Changing a minibinder against a bacterial TOBE domain-containing protein

A lone phenylalanine is the only aromatic residue at this site on a bacterial TOBE domain-containing protein. It lies near a β-strand rich in aliphatic side chains and a short helix.

Target sequence: MVTHDQEEALTMADRILVMDKGRLAQNGSPFDIYDRPATPFVAAFIGSMNFLQNAVKVGDAVYRVGGCDLQIKGENGTRREAVGSSATIAIRPEDIMIWADRREAHNTVLTEVQRIEYRGSIFRVGLQLKACNENTALVEADVPSEKIRRLNICPAMALPVQFPMDRLRVYSA

Starting binder, 66 residues: MSEEEKEALDEILEILDEMDEDGKIVVIGEFLREILEEIEDKDFIAEELLKIDDKNAIFILRPKKR

The two are predicted to dock like this:
Amino acid sequence: MVTHDQEEALTMADRILVMDKGRLAQNGSPFDIYDRPATPFVAAFIGSMNFLQNAVKVGDAVYRVGGCDLQIKGENGTRREAVGSSATIAIRPEDIMIWADRREAHNTVLTEVQRIEYRGSIFRVGLQLKACNENTALVEADVPSEKIRRLNICPAMALPVQFPMDRLRVYSA
Amino acid sequence: MSEEEKEALDEILEILDEMDEDGKIVVIGEFLREILEEIEDKDFIAEELLKIDDKNAIFILRPKKR
């Protein structure tokens, strides 16, 4: 989506300002814009982002989407909204952990591999969350080529993934 | 211009005024021509780097040197 030349230009800036319909949606360093995008609009312009729509707040820092309960930690989660509020959950493809070691138990979700796309040093892997109903939730994960080979990742394979609590973002919906 | 657009312009100009001659801002998104004209009228440079789609573009804003 974003070209190499485009990325080089953006990283040369001292600040990035994102405009949405004549309004300043965010102003920050390139790192802040990438690491802490203020809105889904901002998140969509720099790098890649998965959006899990129709999430519902079910507890303090806990959101349910497609039958999965995801815990969100720290500044990434919203604490002001009431239980029952709708939200959009977001995570970048490079932050999804494939076949994670057992150091953390939170936010492990079984998926099914739908597609594998070569992108150079990584593969972008399409994953269908299996805890979801017939309204399929799909996410993309960036997986190093070495890991693709080692785990023999292929379409239709069941693949546990982890959504790290500190890498999930929450947006009001 | 709307009040939101004026607020955005004021913030952009404040940032540009605080930058040294070598500073650069990248602006991404739908940028109203009126805002760009105001920036240029205040002796700053606005250059379109790349069109993203029908509505969105990337601009570099920077002070004029000397």
């Amino acid at each position: 989506m974003v070209t190499h030349d485009q990325e080089e230009a953006l990283t040369m800036a001292d600040r990035i300002l994102v405009m949405d319909k004549g309004r300043l949606a965010q102003n920050g360093s390139p790192f802040d814009i990438y690491d802490r995008p203020a809105t889904p609009f901002v998140a969509a312009f720099i790098g890649s982002m998965n959006f899990l729509q129709n999430a519902v707040k079910v507890g303090d820092a806990v959101y349910r989407v497609g039958g999965c309960d995801l815990q969100i930690k720290g500044e990434n989660g919203t604490r002001r909204e009431a239980v029952g509020s709708s939200a959009t959950i977001a995570i970048r493809p490079e932050d999804i952990m494939i076949w994670a070691d057992r150091r953390e138990a939170h936010n492990t979700v079984l998926t099914e591999v739908q597609r594998i796309e070569y992108r150079g040093s990584i593969f972008r892997v399409g994953l269908q969350l299996k805890a979801c109903n017939e309204n399929t939730a799909l996410v993309e994960a960036d997986v190093p080529s070495e890991k693709i080979r080692r785990l023999n990742i292929c379409p239709a394979m069941a693949l546990p993934v982890q959504f790290p609590m500190d890498r999930l973002r929450v947006y009001s919906a | 211009m709307s009040e939101e657009e004026k607020e955005a312009l004021d913030e952009i100009l404040e940032i540009l005024d605080e930058m040294d001659e070598d500073g650069k801002i990248v602006v991404i998104g739908e940028f109203l021509r009126e805002i760009l004209e105001e920036i240029e009228d205040k002796d700053f440079i606005a250059e379109e780097l790349l069109k993203i789609d029908d509505k969105n573009a990337i601009f570099i804003l920077r002070p004029k040197k000397r």

All structures and effects here were computed, with outcomes taken from a model's score of the interface, and none was confirmed by experiment.

At the start, the binder's first strand paired with the target's backbone from D14 to M19, while its helix covered target L17, M19 and L24. Each mutant was made from the current lead and compared with it. Changes always refer to the binder.

E30Q/I52M altered two loop residues: E30 grazed target M19, K21 and G22, and I52 rested on target F45. Predicted binding was essentially unchanged, and the starting design remained the lead. Q30 and M52 made only faint contacts, suggesting that neither original side chain was essential.

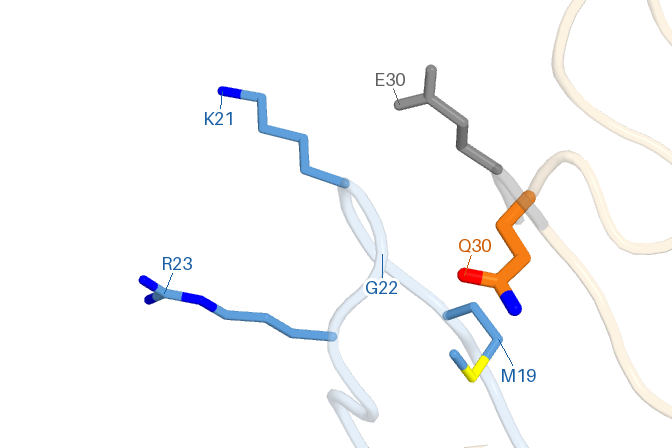
E30Q near target M19, K21, G22 and R23, with the old side chain gray, the new one orange and the target blue. Each close-up shows one of several predicted models, with close polar atoms joined by dashes; a bond that most other predictions lack is treated as absent in the text.

In E4D/K24M/L50K, helix residue E4 had leaned on target R23, strand residue K24 had hydrogen-bonded to target D14, and L50, in the second strand, had touched target Q6. The mutant was predicted to improve binding and became the current lead. D4 formed a salt bridge with R23, K50 had no lasting contact, and M24 kept the backbone bonds while reaching target M12 and A13. The salt bridge and the added nonpolar contact were both plausible contributors.

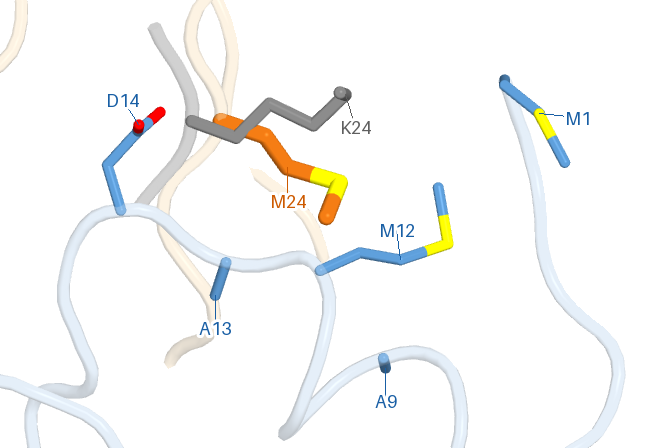
K24M beside target A9, M12, A13 and D14.

E5K/V26W/E30Y changed helix residue E5, which contacted target G22, strand residue V26, which faced target A9, L10 and A13, and the peripheral E30. It was far inferior by the score. No reliable complex was predicted. Tryptophan may have been too bulky to fit against the target helix, though it was not tested alone.

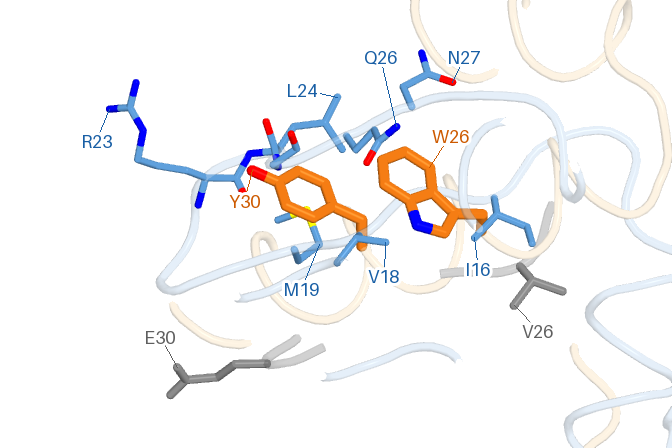
V26W and E30Y overlaid on the lead's pose, with target I16, V18, M19, R23 and L24.

D4Y/E30Y replaced the salt-bridging D4 and the lightly engaged E30. The score stayed about level, so the lead stood. Y4 lay against target R23 without a salt bridge, and Y30 only brushed the target. This made E30Y an unlikely cause of the previous loss.

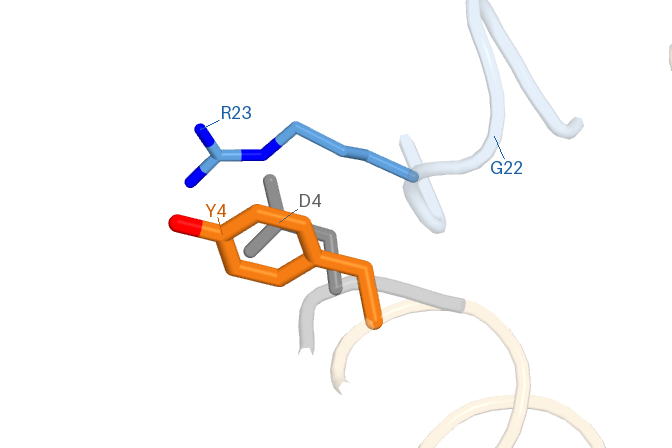
D4Y beside target G22 and R23.

M24S/V26E changed the strand residues that together covered target A9, L10, M12 and A13. It was predicted to weaken binding greatly. The binder shifted, and neither new residue held a contact. Shortening one side chain and placing a charge against a nonpolar surface probably undid the strand pairing.

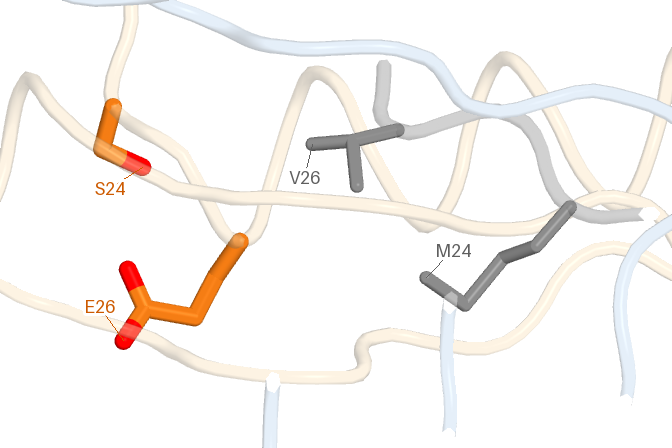
V26E and M24S, with the old binder overlaid on the new pose.

I12K/G29L/L49K involved helix residue I12 on target L17, loop residue G29 near target M19 and F45, and second-strand residue L49 against target T3. Predicted binding was severely impaired, and the model could not place the binder with confidence. Lysine would suit the leucine surface poorly, but crowding at position 29 or the loss of L49 could also have mattered.

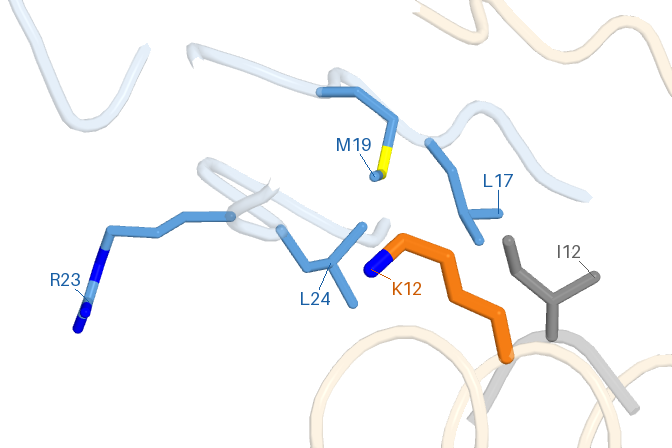
I12K overlaid on the lead's pose, with target L17, M19, R23 and L24.

M24Q/I28L/F31L changed M24, which lay on target M12 and A13, strand residue I28, which met target L10, F45 and I46, and loop residue F31, on target M19. This mutant scored far below the lead and gave no trustworthy complex. Added polarity at 24 or altered shape at the other positions could have been responsible.

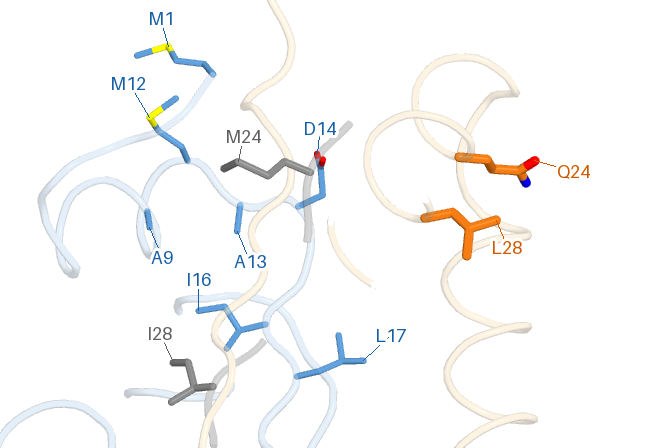
I28L and M24Q overlaid on the lead's pose, with target M12, A13, D14, I16 and L17.

D4N/E30Q neutralized D4, the partner of target R23, and E30, which skimmed target M19 and K21. Predicted binding hardly moved, and the lead was kept. N4 hydrogen-bonded to R23, again suggesting that the salt bridge was dispensable.

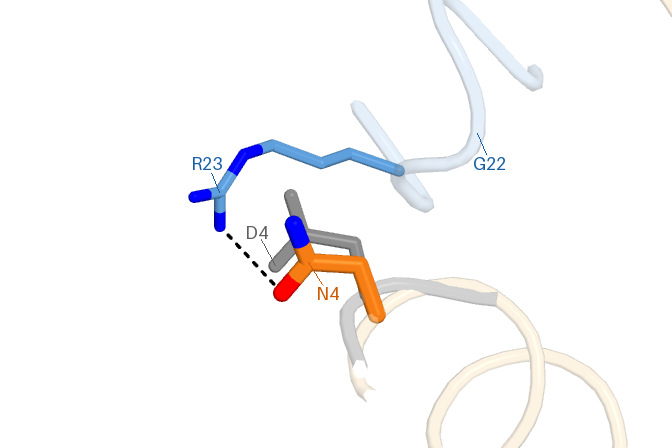
D4N beside target G22 and R23.

In E11T/E47R/R62I, helix residue E11 had touched target L24 and hydrogen-bonded to target N27, while strand residues E47 and R62 had only brushed the target's N-terminus. The mutant was inferior by the score. T11 kept L24 but lost the bond, probably being too short, and R47 and I62 made no lasting contacts. The missing bond was the most visible explanation.

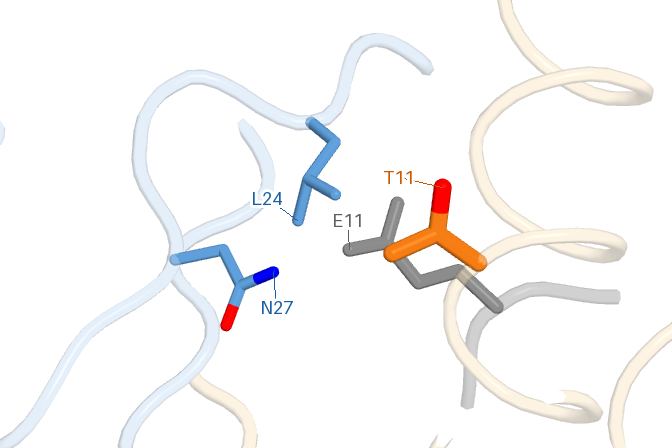
E11T beside target L24 and N27.

M24Q/R62Q changed M24, against target M12 and A13, and R62, which grazed target M1. It was predicted to impair binding sharply, with no dependable placement of the binder. R62 had been replaced before with a smaller loss, so suspicion fell on M24Q. The methionine and the original lysine both offered a longer nonpolar stretch than glutamine or serine.

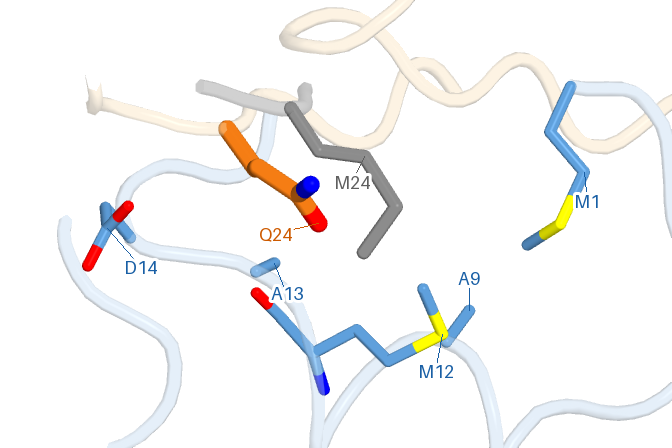
M24Q near target A9, M12, A13 and D14.

A8I/L32P changed helix residue A8, on target M19, and loop residue L32, which by then had no stable contact. The pair was predicted to strengthen binding and was carried forward. I8 spanned target M19 and L24, and P32 met target G22. Binder E30 settled against target K21, and binder K50 against target D5, although some helix contacts were lost. Fuller nonpolar coverage, a stiffer loop or both may have helped.

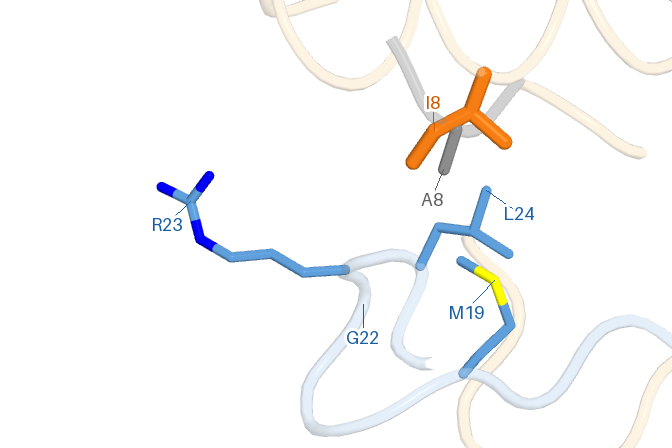
A8I among target M19, G22, R23 and L24.

V26A/K50A trimmed V26, which touched target A9 and A13, and K50, now salt-bridged to target D5. The mutant was superior by the score and became the current lead. A26 kept only its backbone bonds to target R15 and L17, and A50 still touched D5. Binder V27, I28 and L49 gained contacts with target M19, I46 and E8, respectively. The smaller side chains perhaps let the sheet sit closer.

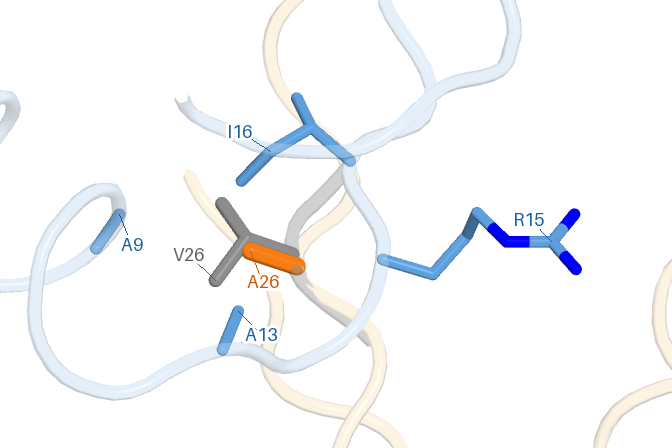
V26A beside target A9, A13, R15 and I16.

I15F/E30T changed helix residue I15, on target R15, and E30, which now lay against target K21 with a backbone bond to target G22. Predicted binding weakened. F15 still met R15, while T30 bonded to the backbone of target M19 instead. Binder I8 lost target R23 and binder V27 lost target M19, hinting at a poorer fit that either change could have caused.

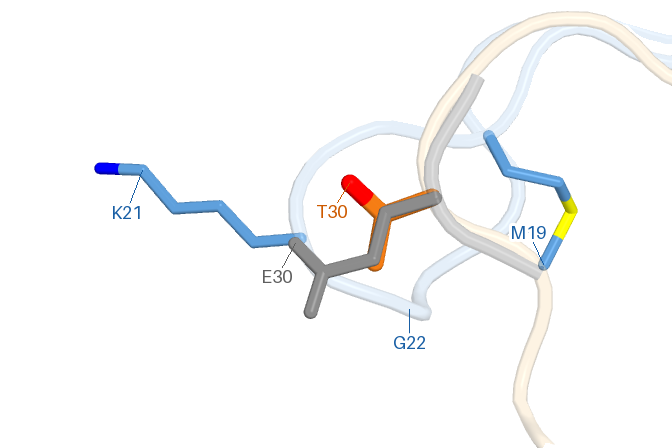
E30T near target M19, K21 and G22.

A26M/I28M lengthened A26, which made only backbone bonds, and replaced I28, nestled against target I16, F45 and I46. It was inferior by the score. M26 reached target A9 and L10, and M28 kept the same partners, but the recently gained contacts of binder V27 and L49 disappeared. Extra bulk at 26 may have propped the sheet away.

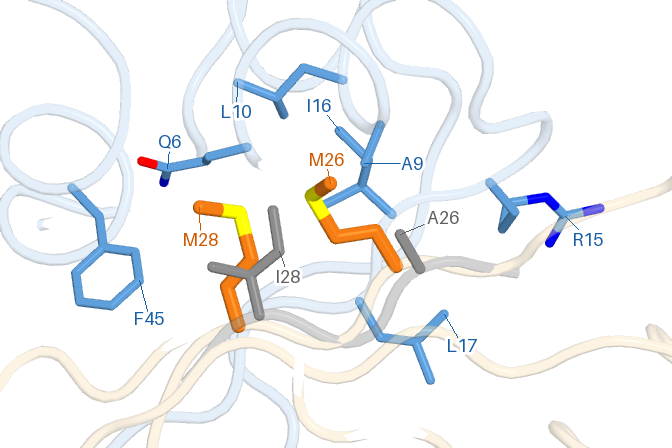
I28M and A26M among target A9, L10, I16, L17 and F45.

I12K/E30M changed I12, on target L17, and E30, beside target K21 and G22. It was predicted to weaken binding drastically, and no credible complex emerged. Both mutants carrying I12K had fared this way, which suggested that L17 needed a nonpolar partner.

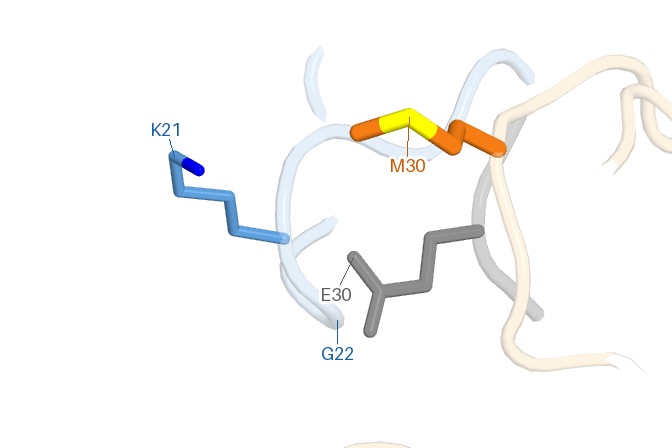
E30M beside target K21 and G22.

V27I/I28Y/I58V changed three strand residues: V27 on target L17 and M19, I28 at the target F45 patch, and I58 on target D5 and Q6. The mutant was predicted to impair binding. Y28 added hydrogen bonds to the backbone of target Q6 and L10, but I27 lost M19 and V58 scarcely reached the target. The new bonds apparently did not make up for the poorer fit elsewhere.

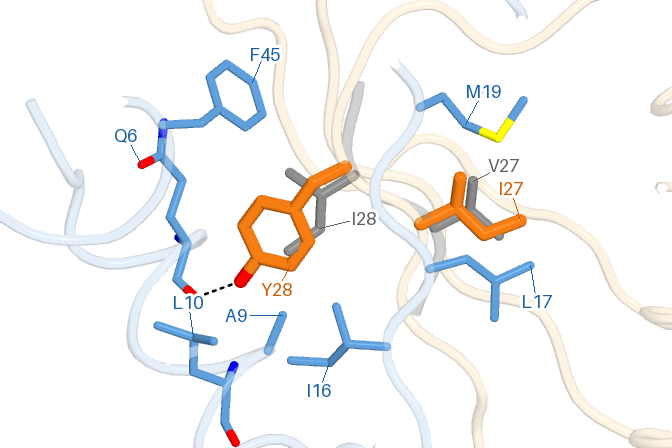
I28Y and V27I among target Q6, L10, L17, M19 and F45.

I25L/A26L/I60T changed I25, on target R15, the backbone-paired A26, and third-strand residue I60, which grazed target M12. It scored below the lead. L25 added target I16, L26 reached target A9 and L10, and T60 lost contact. Binder M24 also lost a backbone bond to target R15, consistent with bulk at 26 disturbing the pairing.

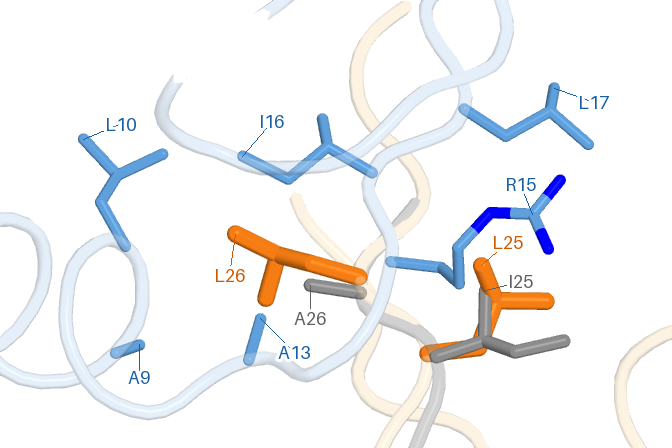
A26L and I25L among target A9, L10, A13, R15, I16 and L17.

The best design carried E4D/A8I/K24M/V26A/L32P/L50A. It was far superior to the start by the score, with a confidently predicted interface.

Final binder: MSEDEKEILDEILEILDEMDEDGMIAVIGEFPREILEEIEDKDFIAEELAKIDDKNAIFILRPKKR

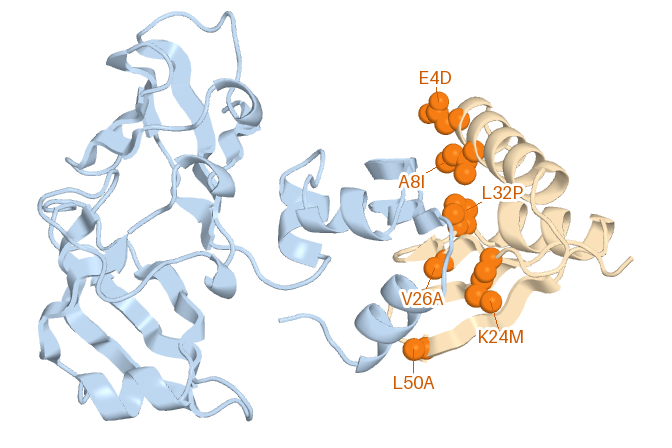
The final complex, with the target pale blue, the binder pale orange and changed side chains as orange spheres.

Against this target, the predictions favor a binder strand that pairs closely with the target's backbone from D14 to M19. Along that strand they favor methionine at 24 for target M12 and A13, a small nonpolar residue at 26, valine at 27, and isoleucine at 28 for target I16, F45 and I46. On the binder's helix, they favor isoleucines at 8 and 12 over target L17, M19 and L24, and glutamate at 11 to reach target N27. Proline at 32 and alanine at 50 accompanied gains, while position 4 accepted varied side chains, as did 30 before it engaged the target. Although changes were tested only in combination, the predictions argue against lysine at 12, serine or glutamine at 24, and bulk or charge at 26.